# Mutating a helical minibinder against a bacterial cupin

The target is a bacterial cupin domain-containing protein. Its binding site is a surface of β-strands and adjoining loops, with hydrophobic side chains and prolines lying alongside charged residues.

Target sequence: MNPEQPWIQIAPGIRRQTITTGATMYQMRAQLDAGGLLPEHQHPQDQITHVIKGRVRMMVNGEPRELSAGESLYLPGNTPHGAQAIEDTSVIDTFSPPRADYLAADAEAHRTAPPAPAG

The starting binder, which has 74 residues and meets the target with two helices: MTKEEREELRKKNIKKIEYREALVKNAPKFMEWLKEMYENGADEEDVLFQLDFYIDSLKEAKRLAKEAKEELKQ

Predicted structure:
């Protein structure tokens, strides 16, 4: 059993936690408080976002896409995207190739925003 | 364009405007978060990286909202 990884804040009201990683893929949880806002960004990895609970408005290449529990969105690598949580939202994000930057931040797990409580 | 397609486009344009407004309203909270990161020992380059992303996001959202507002006038 892998030890539980730290929760790291990535924006106000938004935190992530690594679940697992391998040679070609990386997976994390993210929790977004209602109204939490992730500014538009991009990364070379392909990404799949799957909403476990809640609702999020994704801005993808400038086009709004809303996702509710049970829905997924594929983001090809280098696709600009941002997000706004419409309500408290939990997601699973999967990346390929792995997010080496996030793995490095996990290893340095020293002075991040306070971890979210379980749930 | 059908009536349904026009209404869907209208809804999308409104959401682009709302996203830009949310980014503007959120900016003080984001800046306070960056300040806290720095005070808590985050590397200066990480803080600058986050700031650059926010600025770029605001610029792009402004451009998209301007286009959306013009399209809604039609």
């Amino acid at each position: 059993m892998n030890p539980e990884q730290p929760w790291i804040q990535i924006a106000p009201g938004i935190r992530r936690q690594t679940i697992t990683t391998g040679a070609t893929m990386y997976q994390m949880r993210a929790q977004l408080d209602a109204g939490g806002l992730l500014p538009e960004h991009q990364h070379p990895q392909d990404q799949i976002t799957h909403v476990i609970k809640g609702r999020v408005r994704m801005m993808v290449n400038g086009e709004p896409r809303e996702l509710s529990a049970g829905e997924s969105l594929y983001l090809p690598g280098n696709t600009p995207h941002g997000a706004q949580a419409i309500e408290d939202t939990s997601v699973i994000d999967t990346f390929s190739p792995p997010r080496a930057d996030y793995l490095a931040a996990d290893a340095e797990a020293h002075r991040t925003a306070p971890p979210a409580p379980a749930g | 364009m059908t009536k349904e397609e026009r209404e869907e486009l209208r809804k999308k344009n409104i959401k682009k405007i709302e996203y830009r407004e949310a980014l503007v309203k959120n900016a003080p909270k984001f800046m306070e978060w960056l300040k806290e990161m720095y005070e808590n020992g985050a590397d200066e380059e990480d803080v600058l990286f986050q700031l650059d992303f926010y600025i770029d996001s605001l610029k792009e959202a402004k451009r998209l909202a301007k286009e959306a507002k013009e399209e809604l006038k039609q």

All structures and binding outcomes here are computational estimates, and none has been measured. Each mutant is made from, and compared with, the best design so far, called the template.

## Binder contacts around target Leu37, Pro39 and Arg57

Glu18Trp + Ser57His is predicted to destabilize the complex greatly. Binder Glu18 gives up a salt bridge with target Arg57, and histidine replaces a small serine that rests on target Pro39 and hydrogen-bonds to the Glu40 backbone. The mutant cannot be placed reliably on the target, and either mutation could be responsible.

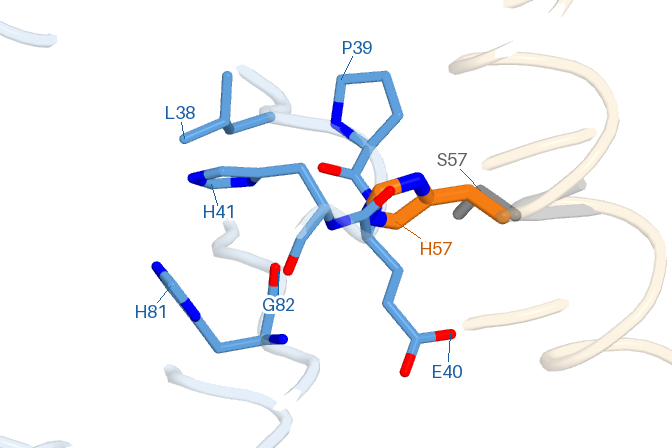
Ser57His overlaid on the template's pose near target Pro39, Glu40 and His41, with the old side chain gray, the new one orange and target residues blue. In every panel, a dashed line is a polar contact in that particular model; the text goes by what most predictions agree on, which may be fewer bonds.

Tyr19Phe + Leu23Val + Asn26Met gives a large predicted loss, with no dependable binding geometry. All three original residues touch target Leu37. Phenylalanine lacks the hydroxyl that lets binder Tyr19 hydrogen-bond to the target Leu38 backbone, a plausible cost that cannot be separated from the other mutations.

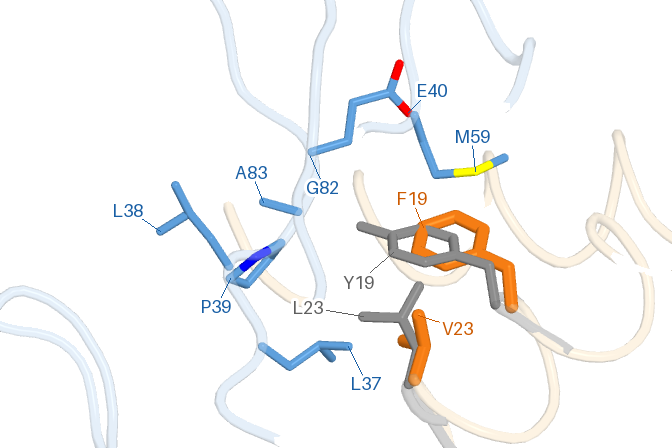
Tyr19Phe and Leu23Val overlaid on the template's pose, with target Leu37, Leu38, Pro39 and Met59.

Asn26Leu alone is predicted to be strongly deleterious in this template. Binder Asn26 lies against target Leu37, which would seem a suitable partner for leucine, yet no convincing complex emerges. The contacts do not explain the result.

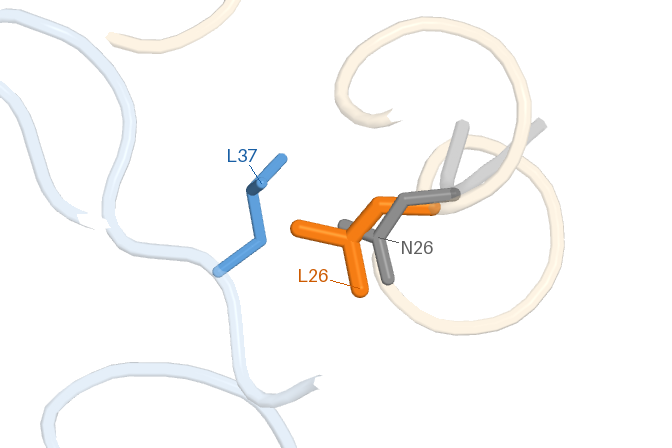
Asn26Leu overlaid on the template's pose beside target Leu37.

## The aromatic face over target Gln9–Pro12 and Pro39–His41

Phe53His is predicted to stabilize the complex, and this mutant becomes the template. Both rings lie against target His41, so the partner is unchanged. The smaller, polar imidazole may suit this loop better than a purely hydrophobic ring.

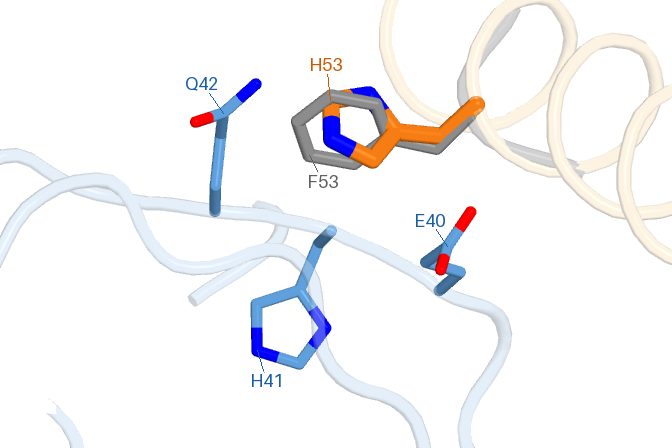
Phe53His beside target Glu40, His41 and Gln42.

Tyr54Val brings a predicted loss. The binder tyrosine covers target Pro39, whereas valine makes no lasting contact. Aromatic rings pack well on proline, and losing that pairing probably outweighs new contacts elsewhere, such as binder Ala22 with target Leu37.

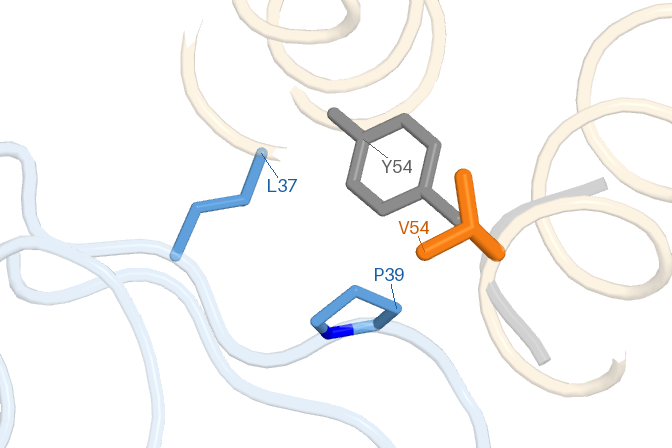
Tyr54Val with target Leu37 and Pro39.

For Trp33Phe + Phe49Ala + His53Phe, the predicted loss is large, and the binder's placement becomes uncertain. Binder Trp33 covers target Gln9 through Pro12 and hydrogen-bonds to Gln9, while His53Phe undoes the earlier gain. Binder Phe49 has no regular target partner but might support the binder's fold. No single cause can be picked out.

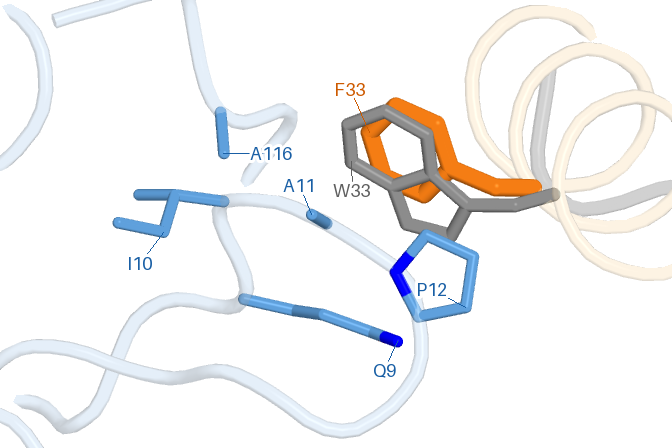
Trp33Phe overlaid on the template's pose against target Gln9, Ile10, Ala11 and Pro12.

Lys12Arg + Phe30Tyr + Trp33Phe is predicted to be beneficial, and all three mutations enter the template. Binder Arg12 stays on target Pro64 and adds a salt bridge with Glu63. Binder Tyr30 still touches target Pro12 and Pro39, and binder Phe33 covers the same stretch as tryptophan without its hydrogen bond. Elsewhere, binder Tyr19 gains a hydrogen bond to the target Glu40 backbone, while binder His53 leaves target His41. The new polar contacts may help, but the gain belongs to the set.

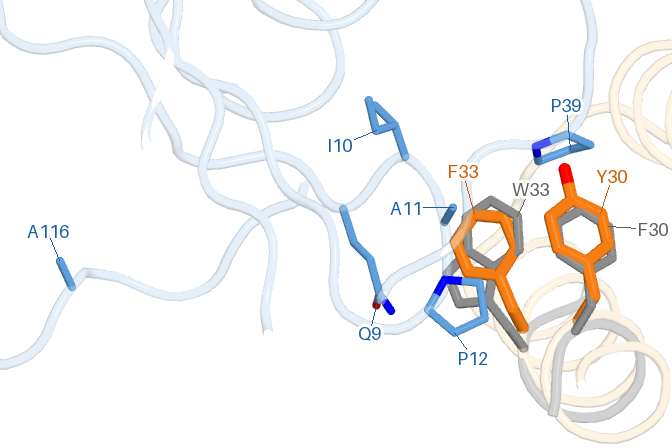
Trp33Phe and Phe30Tyr with target Gln9 through Pro12 and Pro39.

## The charged rim: target Glu40, Arg57, Glu63 and Glu66

Glu60Arg + Leu64Glu is predicted to be neutral, so the template stays. Neither original residue holds a contact in this template. Binder Arg60 forms a salt bridge with target Glu40, but binder Glu64 puts a negative charge near the same glutamate, and the effects may cancel.

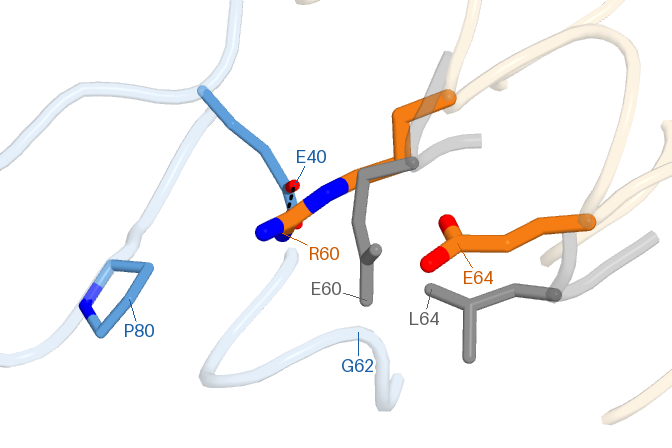
Glu60Arg and Leu64Glu near target Glu40, Gly62 and Pro80.

Arg12Asn + Lys15Met leaves predicted stability about where it was and is not kept. The binder loses its salt bridges to target Glu63 and Glu66, but the asparagine still touches target Pro64 and the methionine lies along target Arg57, Pro64 and Glu66. Packing may matter more than charge at these positions.

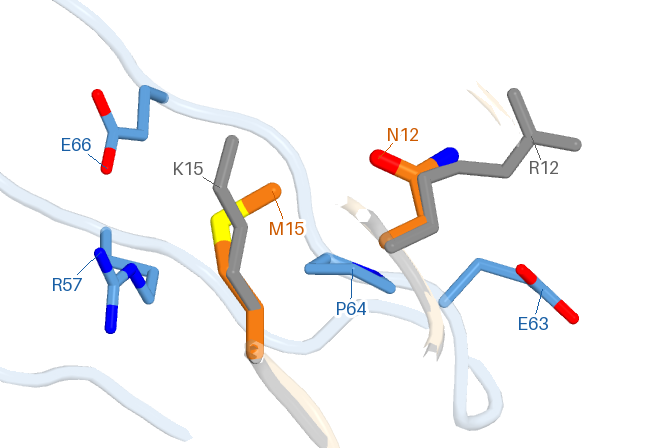
Lys15Met and Arg12Asn with target Arg57, Glu63, Pro64 and Glu66.

Lys15Arg + Lys16Trp + Glu60Lys is predicted to be highly deleterious. Binder Arg15 sits near the like charge of target Arg57 and lacks the bridge to Glu66. Binder Trp16 exchanges the bridge to target Glu63 for contact with Met59 and a hydrogen bond to the Gly62 backbone. A new salt bridge from binder Lys60 to target Glu40 apparently fails to compensate.

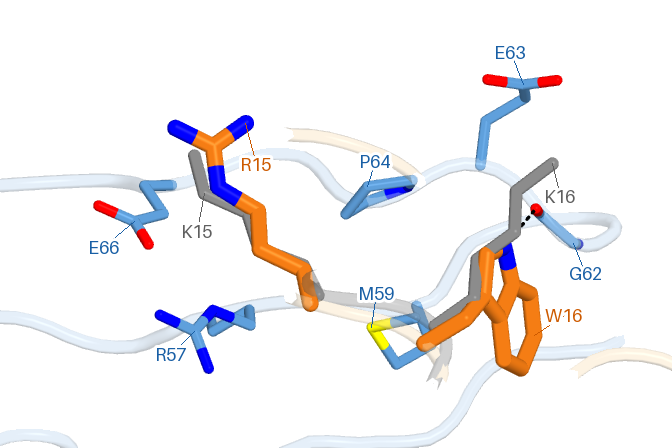
Lys16Trp and Lys15Arg among target Arg57, Met59, Gly62, Glu63 and Glu66.

A large predicted loss follows Lys16Ala + Glu18Asn + Asn26Val, which has no well-defined bound position. It removes the binder charges paired with target Glu63 and Arg57, and puts a β-branched residue, generally unfavorable in helices, beside target Leu37. Any of these could contribute.

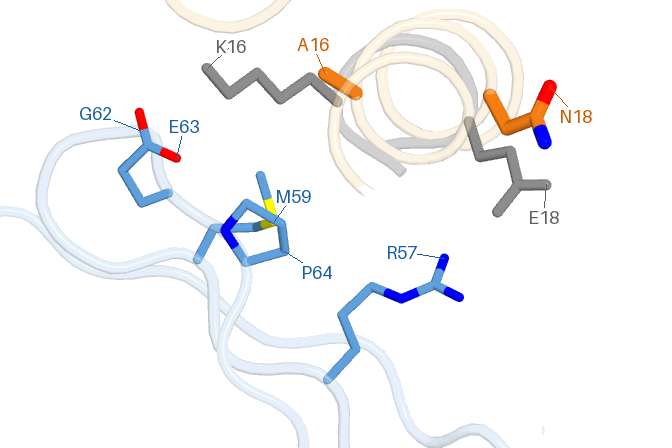
Lys16Ala and Glu18Asn overlaid on the template's pose near target Arg57, Glu63 and Pro64.

## Binder helix 1 along the target strands

Arg12Lys + Tyr19Gln is predicted to destabilize the complex severely, leaving no trustworthy arrangement. Binder Tyr19 rests on target Leu37 and Met59 while hydrogen-bonding to the backbone of Leu38 and Glu40, and glutamine has neither its ring nor its reach. Since earlier templates tolerate lysine at binder position 12, losing the tyrosine is the likelier cause, though it is not isolated.

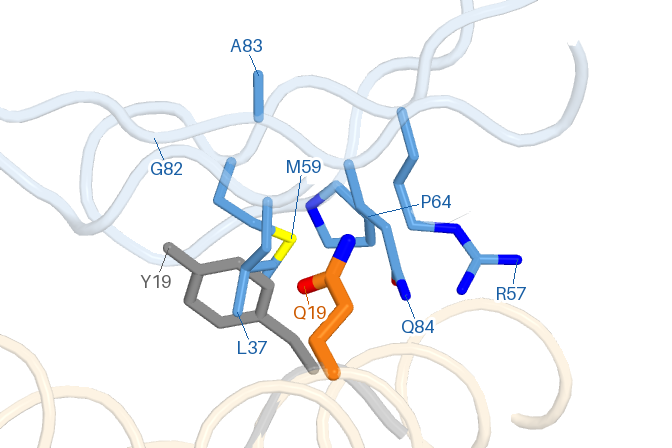
Tyr19Gln overlaid on the template's pose among target Leu37, Met59 and Gly82 through Gln84.

Lys15Arg + Glu60Arg makes little predicted difference and is not carried forward. Here binder Arg15 keeps the bridge to target Glu66, despite lying near target Arg57. Binder Arg60 engages both the side chain and backbone of target Glu40. Attraction and repulsion may balance, or these contacts may simply count for little.

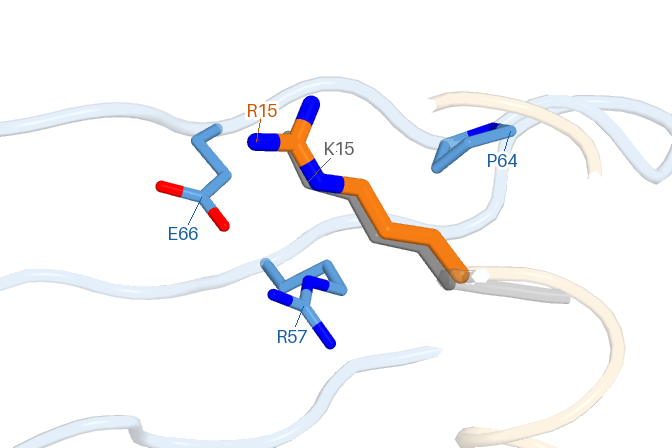
Lys15Arg with target Arg57, Pro64 and Glu66.

Ala22Asp + Lys29Met carries a heavy predicted loss, and its binding geometry is unresolved. Binder Ala22 touches target Leu37, and binder Lys29 touches target Pro12. Putting a carboxylate against leucine could be costly, although the methionine may also play a part.

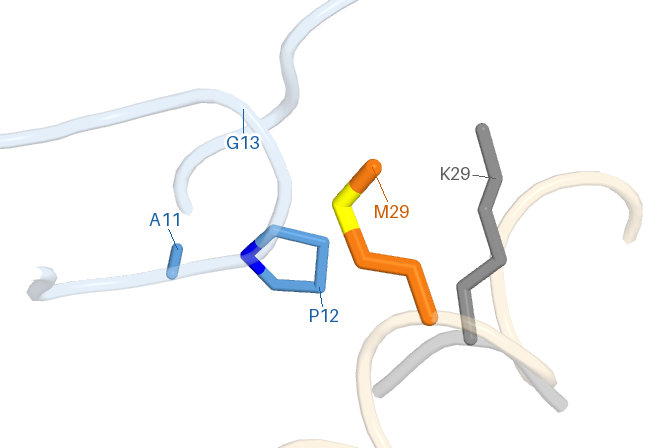
Lys29Met overlaid on the template's pose beside target Ala11, Pro12 and Gly13.

Glu18Asp + Asn26Gln + Ser57Tyr is predicted to be deleterious. The shorter binder Asp18 only grazes target Arg57 and Gln84, and its salt bridge is gone. Binder Gln26 stays on target Leu37, and binder Tyr57 adds packing on target Pro39 and Glu40. The acid at position 18 may need glutamate's length, though the mutations are not separated.

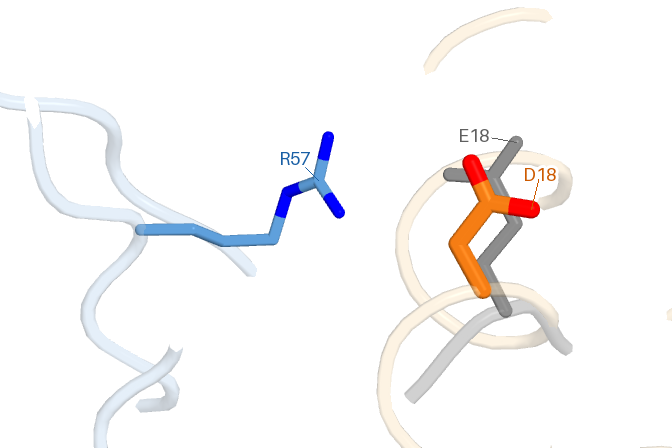
Glu18Asp facing target Arg57.

With Tyr19Gln + Phe33Trp + Asp52Lys, the complex is predicted to be much less stable, and no credible docked structure results. Binder position 33 returns to a residue tolerated earlier, and binder Asp52 has no persistent target contact. Suspicion again falls on losing the ring and hydroxyl of binder Tyr19.

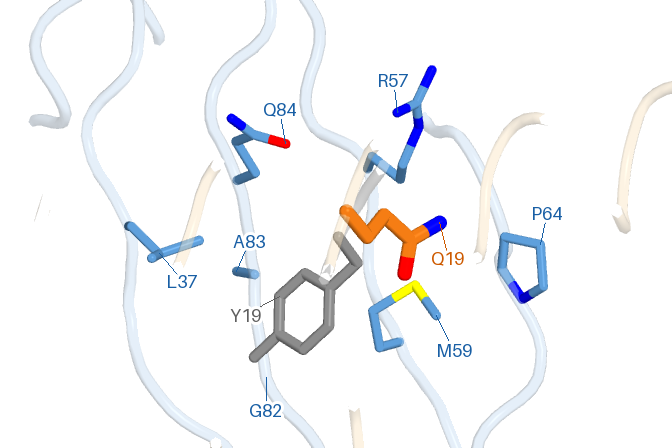
Tyr19Gln overlaid on the template's pose near target Leu37, Arg57, Met59 and Gln84.

## The flanks of the central patch: target Met59, Pro12 and Pro64

Arg20Tyr + Leu48Lys yields a predicted gain and becomes the template. Whereas binder Arg20 has no consistent partner, Tyr20 lies against target Met59 and Glu40 and hydrogen-bonds to the latter. Binder Glu18 gains packing on target Arg57 and a backbone hydrogen bond with Gln84, while binder Lys15 loses its bridge to target Glu66. Binder Lys48 stays out of the interface, so the tyrosine is the more obvious explanation, though an unproven one.

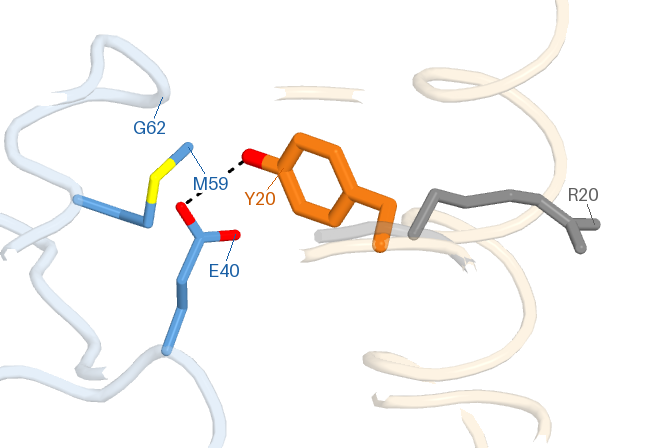
Arg20Tyr with target Glu40, Met59 and Gly62.

Asn26Leu + Glu44Lys + Leu58Ala is predicted to stabilize the complex and is adopted as the template. Binder Leu26 spans target Leu37 and Pro12, a good hydrophobic match. Binder Leu23 gains contact with target Leu37 as Ala22 loses it, and binder Tyr54 leaves target Pro39. Neither binder Lys44 nor Ala58 holds a target contact. Because Asn26Leu alone is a large predicted loss in the starting design, its effect seems to depend on these companions or on the mutations adopted since.

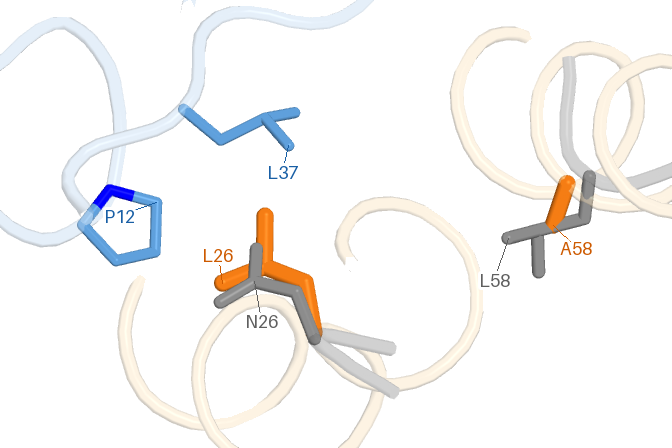
Asn26Leu and Leu58Ala with target Pro12 and Leu37.

Lys15Asn is predicted to be strongly deleterious. Binder Asn15 still touches target Arg57 and Pro64, and even hydrogen-bonds to Arg57, but it no longer reaches Glu66. Methionine and arginine at this position each appear in a mutant predicted to be neutral, so asparagine's shortness or low helix propensity may matter more than the missing charge.

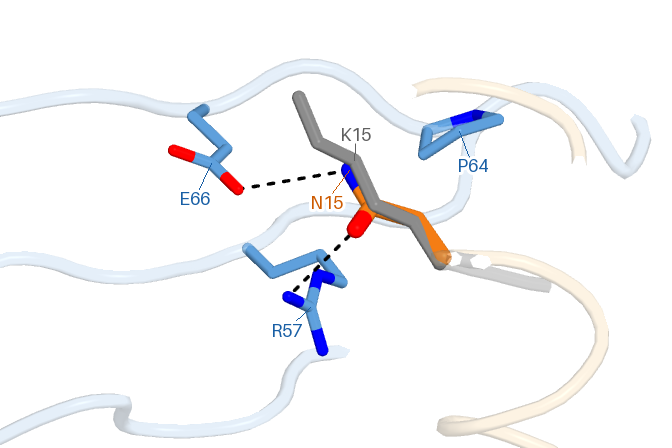
Lys15Asn beside target Arg57, Pro64 and Glu66.

## The whole interface

The best design overall: MTKEEREELRKRNIKKIEYYEALVKLAPKYMEFLKEMYENGADKEDVKFQLDHYIDSAKEAKRLAKEAKEELKQ

It carries Lys12Arg + Arg20Tyr + Asn26Leu + Phe30Tyr + Trp33Phe + Glu44Lys + Leu48Lys + Phe53His + Leu58Ala. Its predicted gain over the start is large, and its interface is modelled with confidence.

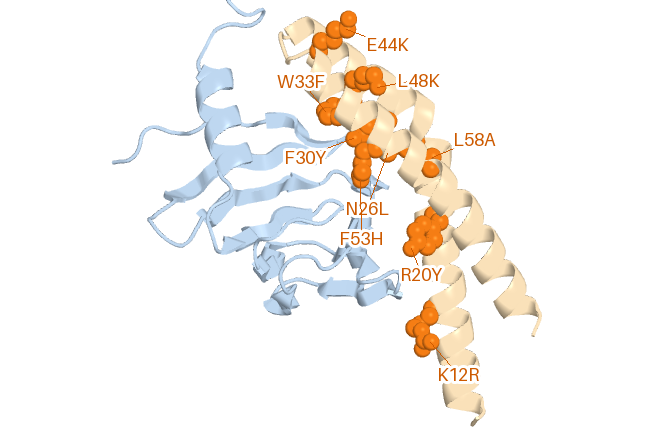
The final complex, with the target pale blue, the binder pale orange and side chains that differ from the start as orange spheres.

The predictions favor a hydrophobic helical face centered on binder Tyr19, which packs against target Leu37, Met59 and Gly82 through Gln84 and hydrogen-bonds to the backbone of Leu38 and Glu40. Around it, they favor binder Tyr20 on target Met59, and binder Leu23, Tyr30 and Phe33 across target Leu37, Pro39 and Gln9 through Pro12. Binder Leu26 fits this face in the final background, though not in the starting one. On helix 2, histidine is preferred to phenylalanine at position 53, where it finally touches target His41 and hydrogen-bonds to the Glu40 backbone.

At the rim, the predictions favor long binder side chains: one at position 15 that reaches target Glu66, lysine at 16 opposite target Glu63, and glutamate at 18 opposite target Arg57. Mutants that add a salt bridge from binder position 60 to target Glu40 show no predicted gain.

The clearest mutations to avoid are Lys15Asn and Tyr54Val, each a predicted loss on its own. Replacing binder Lys16, Glu18 or Tyr19, putting an acid at binder position 22, or enlarging binder Ser57 also looks unfavorable, although that evidence comes only from combined mutations.